# A nanobody against a bacterial HTH cro/C1-type domain

The target is a bacterial HTH cro/C1-type domain-containing protein, or possibly one domain of it. All structures and binding effects here are computed, not measured, and may be mistaken.

Target sequence: MKDLNVAIDINKGMLGVINDMNELNFVDGIKTLNKLYGVTLKALARHTGINYSTLRCMCNTEDKCISNANCREAIQNLKVIYISK

Starting nanobody: QVQLQESGGGLVMTGGSLRLSCAVSGRAEFVPLAAWFRQAPGKEREFVSGMNLIDDSTYSADSVKDRFTISRDKTKNTVYLQMNSLKPEDTAVYYCAASLLDSDRRLRLPQQYAYWGQGTQVTVSS

Structure prediction before any mutation:
């Protein structure tokens, strides 16, 4: 199965969310991107490197489910995708 | 990115009323969460009232919920705090705060908010 090149519309609002994310508000950031901006959990899994099932768990339980270091790495991955345009 | 400017503070007598305004500029259309906090001398900054700007849900601290009402005007990108039946204990600097992240469980925490106004003084005299 090949990865589709999903053209993610870079939105000033989404960029603002990602720039404000940290390990303390990580779940709130993921839920905001998913529910407010419509970024699918599958897209977030591809872009953060976090398994889809883990992201679903985060959104359902509001528990981070991963270490602070992994949160920082995931945020860095999101910044690379959105900032590198 | 988001800039907040409070207005409406001042001196008022016990039992009086004031209406605070917080003008939100910059990316105002992308702000899901806004709140008012206050800080009296020698005390920690405390939550007063907050609003989810997506669904208009409001939340207030128990000490003010029967007297203070948060509201907003979408067309002016302004959040308000109507303060009625003011007491000397309400004397504080009042701060408007905003977050680009939607959160119900962290709404009362100052750490949730990345953007803050400079504050407006409210003084309630006896």
């Amino acid at each position: 199965m090949k990865d589709l090149n999903v053209a993610i519309d870079i939105n000033k609002g989404m960029l603002g969310v990602i720039n404000d994310m940290n390990e303390l508000n990580f779940v709130d950031g993921i839920k905001t991107l998913n529910k407010l901006y419509g970024v699918t959990l599958k897209a977030l899994a591809r872009h953060t490197g976090i398994n889809y099932s883990t992201l679903r768990c985060m959104c359902n339980t509001e528990d981070k489910c991963i270490s602070n270091a992994n949160c920082r790495e995931a945020i860095q991955n999101l910044k690379v995708i959105y900032i590198s345009k | 990115q988001v800039q907040l400017q409070e207005s409406g503070g001042g001196l008022v007598m016990t039992g009086g009323s004031l209406r605070l305004s917080c003008a939100v500029s910059g990316r105002a259309e992308f702000v899901p969460l806004a709140a008012w906090f206050r800080q009296a001398p020698g005390k920690e900054r405390e939550f007063v009232s907050g609003m989810n700007l997506i669904d208009d849900s409001t939340y207030s601290a128990d000490s003010v919920k029967d007297r203070f009402t948060i509201s907003r005007d979408k067309t002016k990108n302004t959040v308000y705090l109507q303060m009625n039946s003011l007491k000397p204990e309400d004397t504080a600097v009042y701060y408007c705060a905003a977050s680009l992240l939607d959160s119900d469980r962290r709404l009362r925490l100052p750490q949730q908010y990345a953007y803050w106004g400079q504050g407006t003084q409210v003084t309630v005299s006896s």

Numbering runs sequentially along each chain, not by an antibody scheme.

The starting design sits on a mostly helical surface, with CDR3 making most of the contacts. Its L100 rests on target G16, and L101 nestles among target V17, N25, D28 and G29. Around them, S103 and R106 engage target D28, R105 reaches target E62, and Y115 hydrogen-bonds to target D20. In CDR1, R27 meets target K12 and F30 covers target G13 and Y37, while I54 in CDR2 leans on target L36.

## The end of CDR3

A114→S changes a residue that only grazes target D20. The predicted effect is positive, and this variant becomes the current lead. Serine also only grazes D20. A hydroxyl may suit the acidic neighbor, but no new contact accounts for the gain.

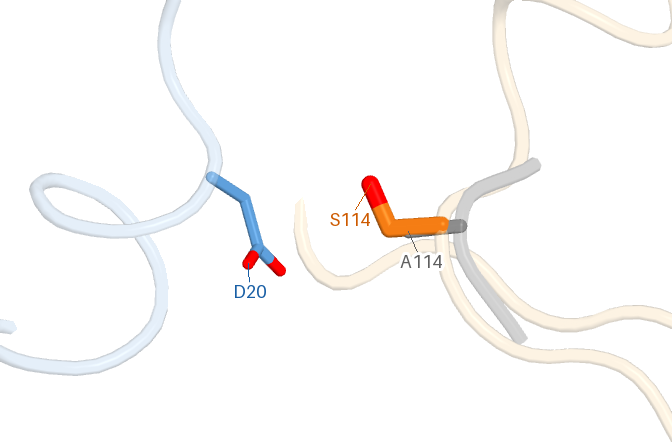
A114→S is shown beside target D20, with the old side chain gray, the new one orange and target residues blue. Only one of the repeated predictions is pictured each time, with dashes for its possible hydrogen bonds; a bond that most other predictions lack is treated as absent in the text.

## CDR1 and CDR2

A28→S makes the same substitution in CDR1, where alanine brushes target G13. It scores below the current lead. Serine keeps that faint contact, but neighboring R27 no longer lies against target K12, suggesting an unhelpful shift in the loop.

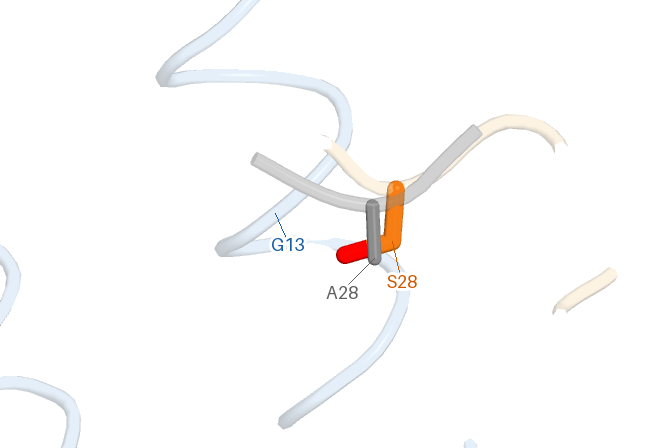
A28→S is shown near target G13.

I54→F puts an aromatic ring in place of the isoleucine resting on target L36. The variant underperforms in silico. Phenylalanine still meets L36, while binder F30 leaves that residue and settles on target G13. The ring may fit less comfortably than a branched aliphatic group.

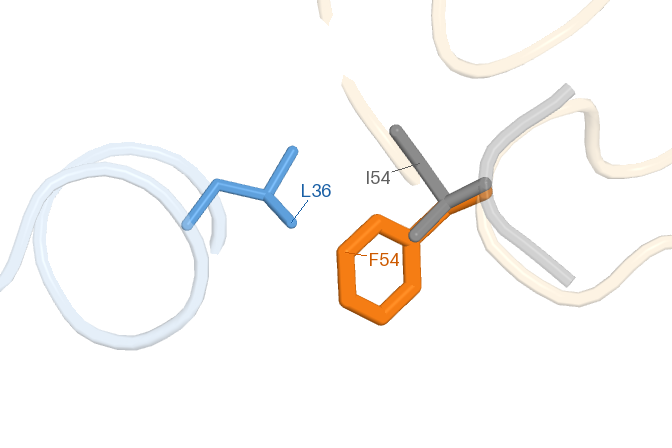
I54→F is shown against target L36.

P32→Y replaces a CDR1 proline that also lies against target L36. The predicted effect is strongly negative, and no reliable binding pose emerges. Proline may hold the loop in shape, or tyrosine may simply be too large here.

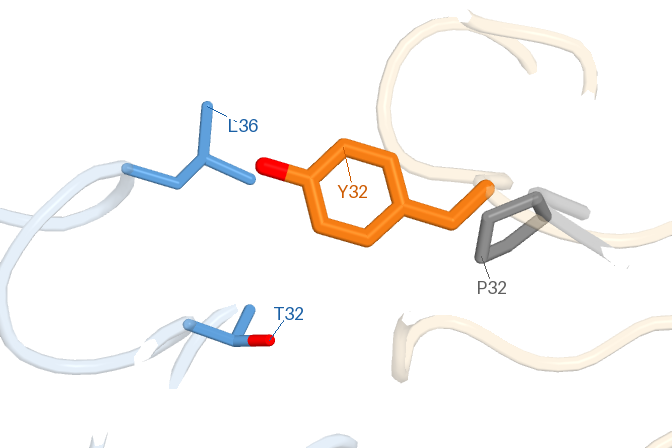
P32→Y is shown with target T32 and L36.

## CDR3 against the target helices

L100→M exchanges the leucine on target G16 for a more flexible, unbranched side chain. It scores far below the current lead, and the complex cannot be modelled with confidence. Glycine leaves the helix backbone exposed, and leucine's shape probably suits that surface particularly well.

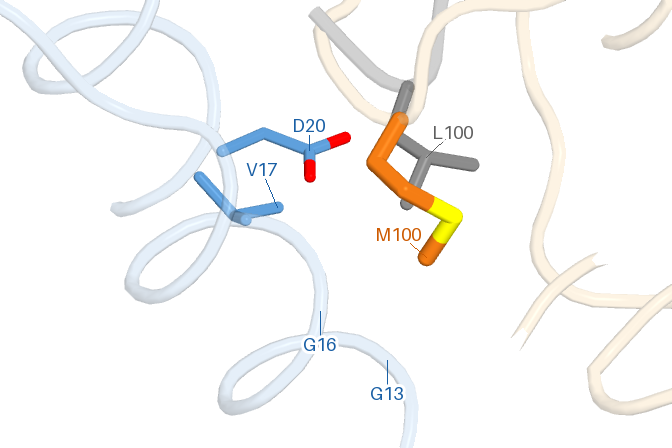
L100→M is shown with target G13, G16, V17 and D20.

S103→Y enlarges the serine that hydrogen-bonds to target D28. This variant is predicted to bind much more weakly, with no dependable placement on the target. Tyrosine retains a hydroxyl but holds it much farther from the backbone, so it probably cannot make the same bond without crowding the site.

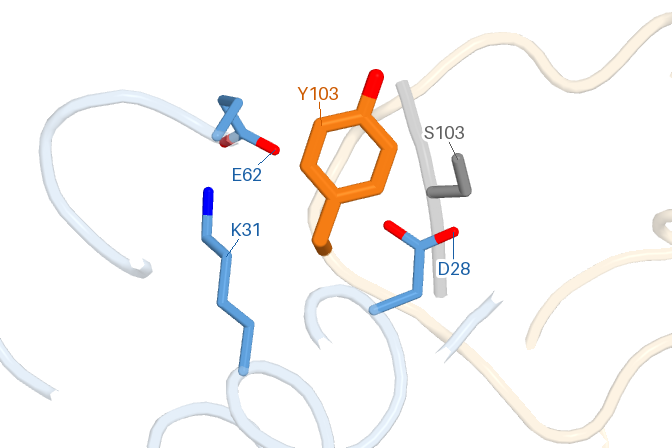
S103→Y is overlaid on the current lead's pose, with target D28, K31 and E62.

## CDR2 at target L36

I54→W brings a larger aromatic group to isoleucine's contact with target L36. The predicted effect is negative. Tryptophan touches L36, binder F30 trades L36 for target D9 and G13, and R27 bonds to the backbone of target K12. Both aromatic substitutions preserve the local contact yet lose ground, suggesting that extra bulk is unwelcome.

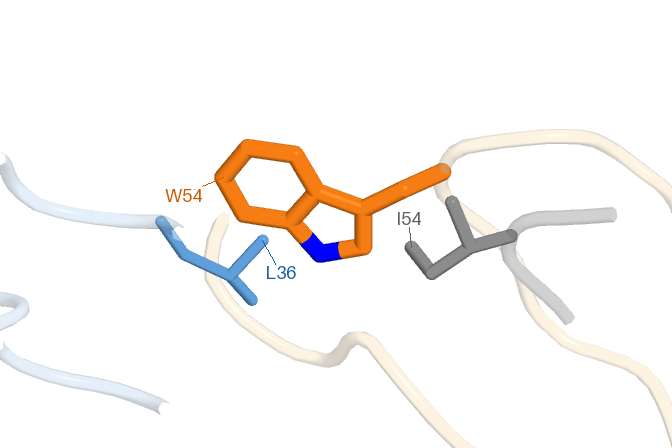
I54→W is shown against target L36.

## The middle of CDR3

L101→V shortens the leucine lodged among target V17, N25, D28 and G29. It scores about level with the current lead, which keeps leucine. Valine holds on to N25 and D28 but loses V17 and G29, and CDR1 shifts as it does with I54→W. A smaller hydrophobic group apparently fills enough of the site.

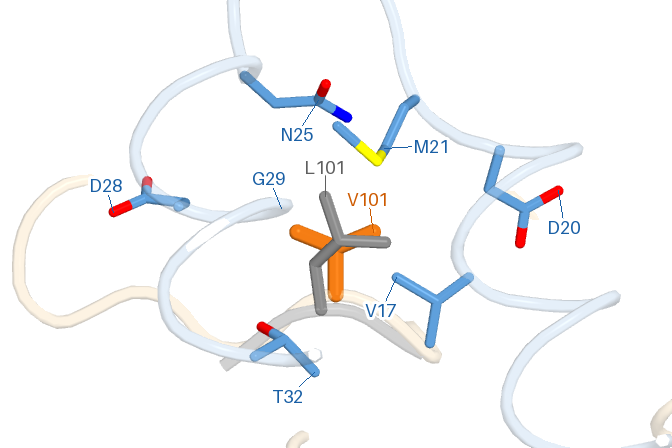
L101→V is shown with target V17, D20, M21, N25, D28, G29 and T32.

D102→L removes the charge from a residue whose backbone hydrogen-bonds to target T32. The variant outperforms the current lead in silico and replaces it. The backbone bond survives, and the same CDR1 shift appears. Since that shift also accompanies neutral and negative results, a likelier explanation is the removal of an acid facing an already acidic surface.

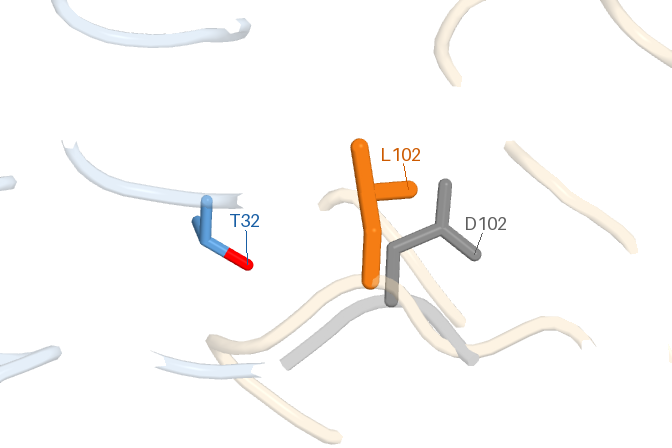
D102→L is shown beside target T32.

L101→G strips away the side chain that contacts target V17, N25, D28 and G29. The predicted effect is strongly negative, leaving no trustworthy pose. Given that valine is tolerated, the position seems to need some hydrophobic bulk, and glycine may also loosen the loop.

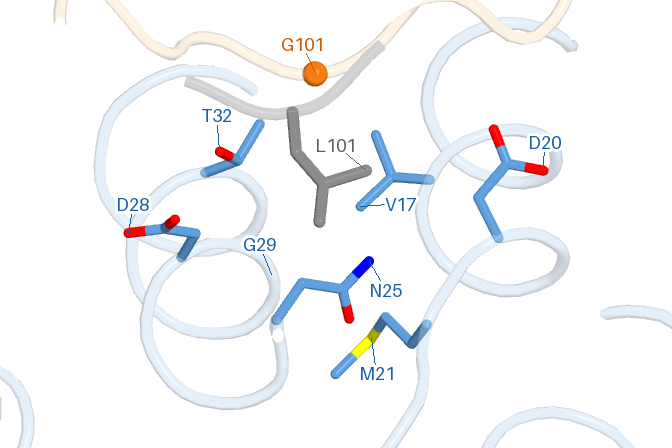
L101→G is shown with target V17, D20, M21, N25, D28, G29 and T32.

## The later stretch of CDR3

Q111→S trims a glutamine that has no consistent contact with the target. The predicted effect is neutral, so glutamine stays. Serine makes no lasting contact either. Binder R27 loses its packing on target K12 and R106 its bond to the backbone of target L24, apparently at little cost.

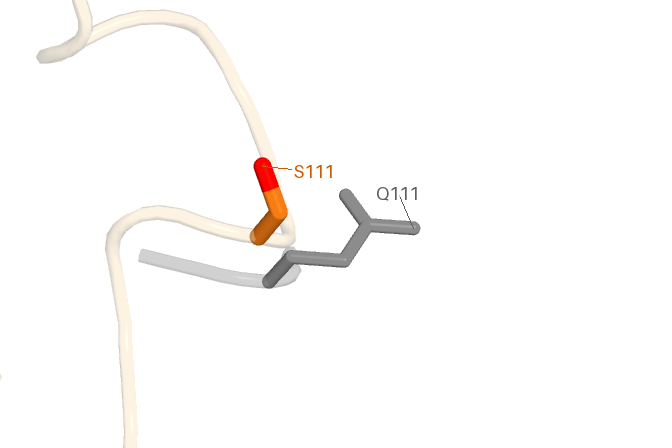
Q111→S is shown with no target residue close enough to draw.

Q112→L makes a hydrophobic residue of a glutamine that just skims target D28. It is predicted to bind more tightly and becomes the current lead. Leucine now sits against D28, as does S103. R105 gains hydrogen bonds with target T61 and E62, while R106 gives up its bond to target L24. Leucine may cover the nonpolar part of D28 and help seat the surrounding loop.

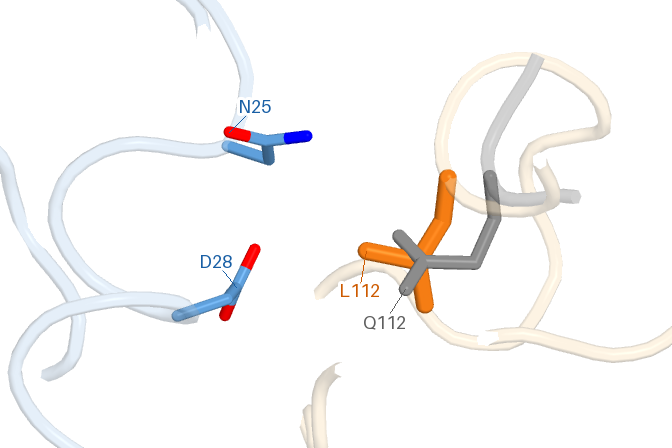
Q112→L is shown with target N25 and D28.

S114→R introduces a positive charge where serine lightly touches target D20. The score is essentially unchanged, and serine stays. Arginine lies against D20 and bonds to its backbone, but forms no salt bridge. The added contacts may only offset the cost of ordering a long side chain.

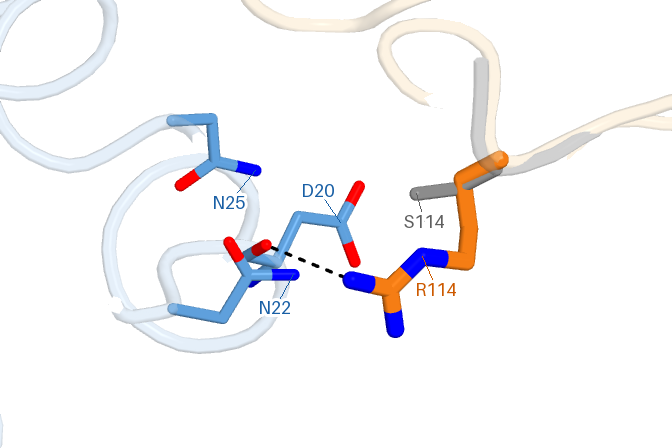
S114→R is shown with target D20, N22 and N25.

S114→G removes the side chain beside target D20 altogether. It performs on a par with the current lead in silico and is not adopted. Glycine has no stable target contact, which suggests that serine's light touch contributes little.

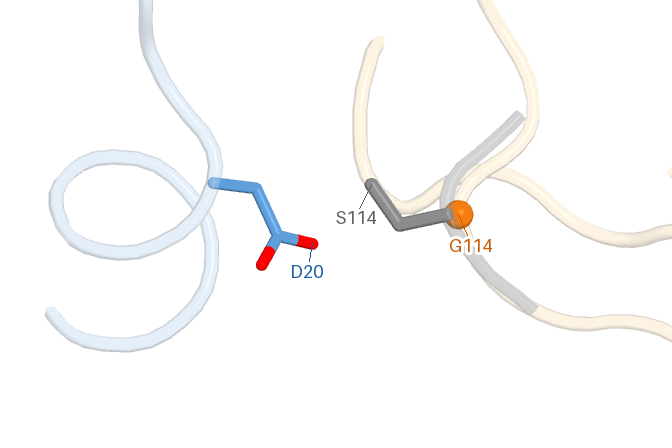
S114→G is shown near target D20.

S114→K offers target D20 a lysine in place of that glancing serine. Predicted binding is about the same, and the current lead stands. Lysine rests on D20 without a salt bridge, again suggesting that extra contact here buys little.

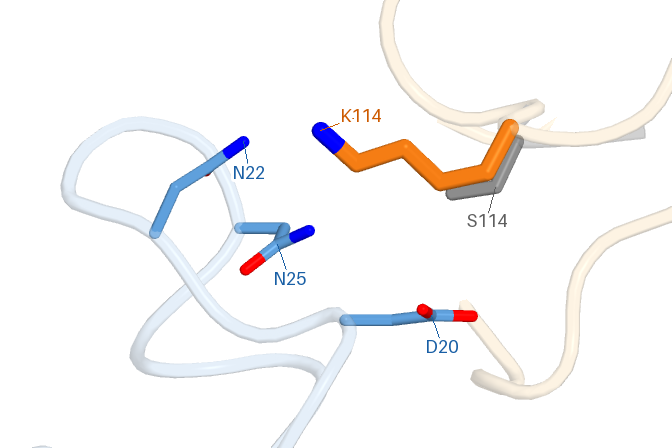
S114→K is shown with target D20, N22 and N25.

## The helix carrying target D9 to D20

L100→H places a polar ring where leucine covers target G16. The variant scores below the current lead. Histidine touches target G16 and V17, and new interactions link R105 to target E62 and S114 to target D20. However, F30 loses target K12 and G13, and the R105 backbone bond to E62 disappears. Together with the methionine result, this points to a need for leucine's particular shape.

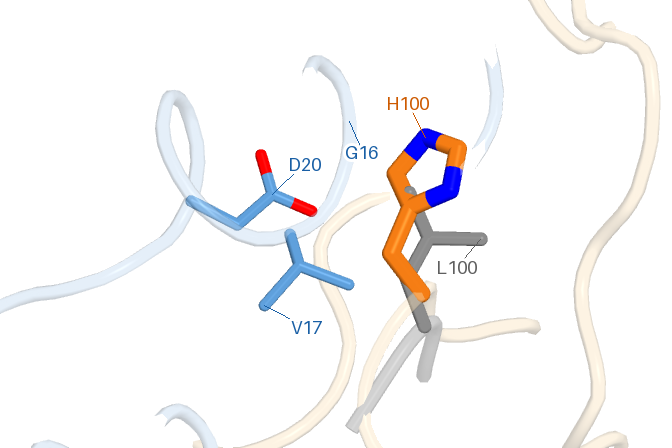
L100→H is shown with target G16, V17 and D20.

F30→L removes the aromatic ring lying across target D9, K12 and G13. The predicted effect is negligible, and phenylalanine is retained. Leucine reaches the same residues, so hydrophobic cover seems to be enough.

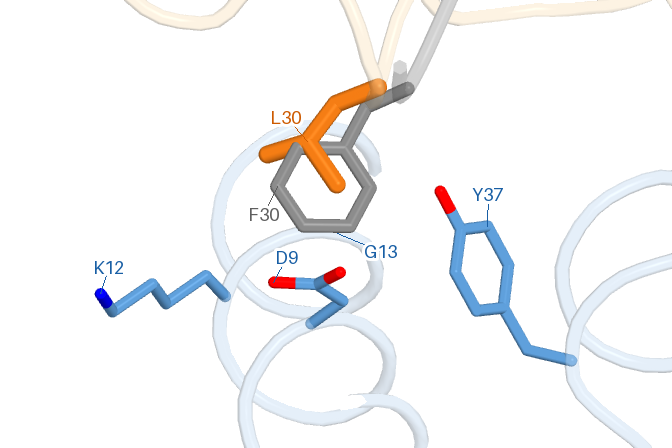
F30→L is shown with target D9, K12, G13 and Y37.

## The rim at target T61 to D63 and D20

R105→A cuts back an arginine that hydrogen-bonds with target T61 and E62, lies against E62 and forms a salt bridge with target D63. It scores roughly even with the current lead, which keeps arginine. Alanine preserves only the packing on E62, and binder D104 no longer sits close to that acid. Relief of this repulsion may balance the lost bonds, or they may be worth little on a solvent-exposed loop.

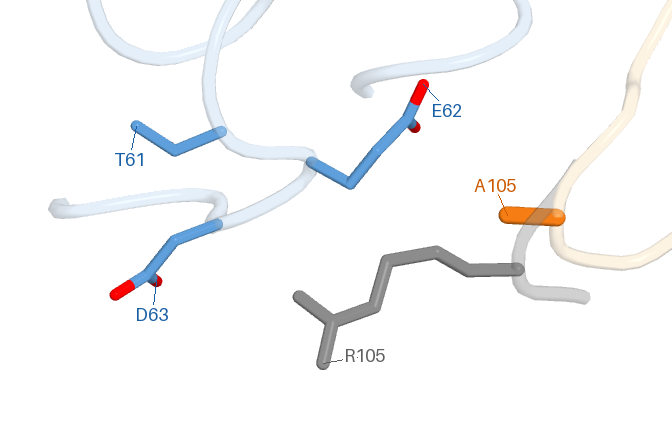
R105→A is shown with target T61, E62 and D63.

S114→A restores the starting residue where serine grazes target D20. There is no appreciable change in silico, and serine remains. Alanine makes the same marginal contact, so serine's earlier advantage is not evident in this background.

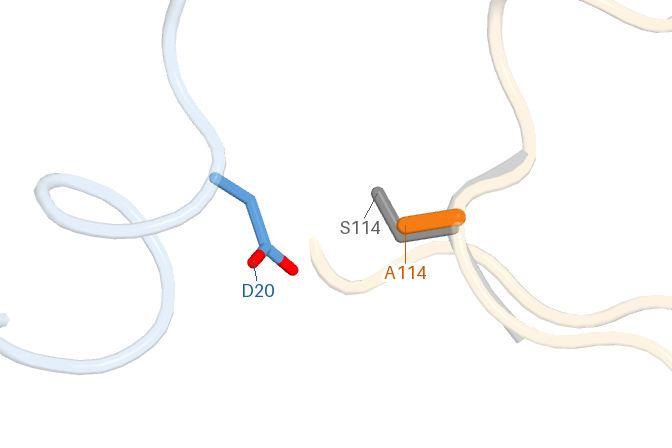
S114→A is shown near target D20.

## What the target wants

The best design carries D102→L/Q112→L/A114→S. It scores far above the start and has a confidently predicted interface.

Final nanobody: QVQLQESGGGLVMTGGSLRLSCAVSGRAEFVPLAAWFRQAPGKEREFVSGMNLIDDSTYSADSVKDRFTISRDKTKNTVYLQMNSLKPEDTAVYYCAASLLLSDRRLRLPQLYSYWGQGTQVTVSS

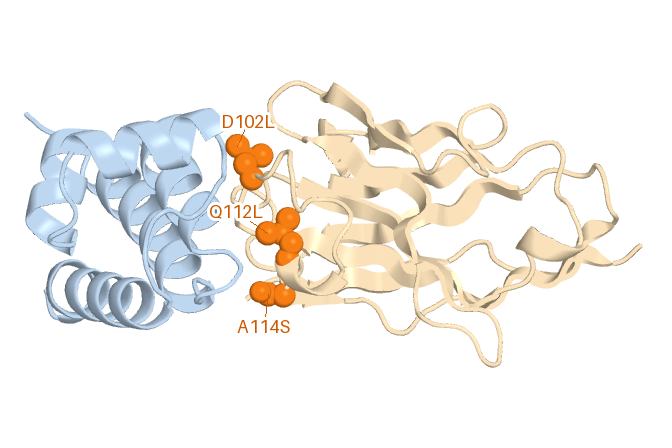
The final complex is shown with the target pale blue, the binder pale orange and the side chains that differ from the start as orange spheres.

The predictions favor a hydrophobic CDR3 core on the target helices. That means leucine at binder position 100 over target G16, and leucine or valine at 101 against target N25 and D28. Leucine is also preferred to aspartate at 102, whose backbone bonds to target T32, and to glutamine at 112, beside target D28. The small S103 and the charged R106 supply polar partners for D28, and Y115 does so for target D20, although R106 and Y115 are untested by mutation.

Around this core, the predictions favor keeping binder P32 and I54 on target L36, alanine at 28, and phenylalanine or leucine at 30. Binder positions 105, 111 and 114 tolerate the substitutions tried, and extra contacts at 114 bring no predicted gain. The changes to avoid are aromatic bulk at binder positions 32, 54 and 103, methionine or histidine at 100, glycine at 101 and serine at 28.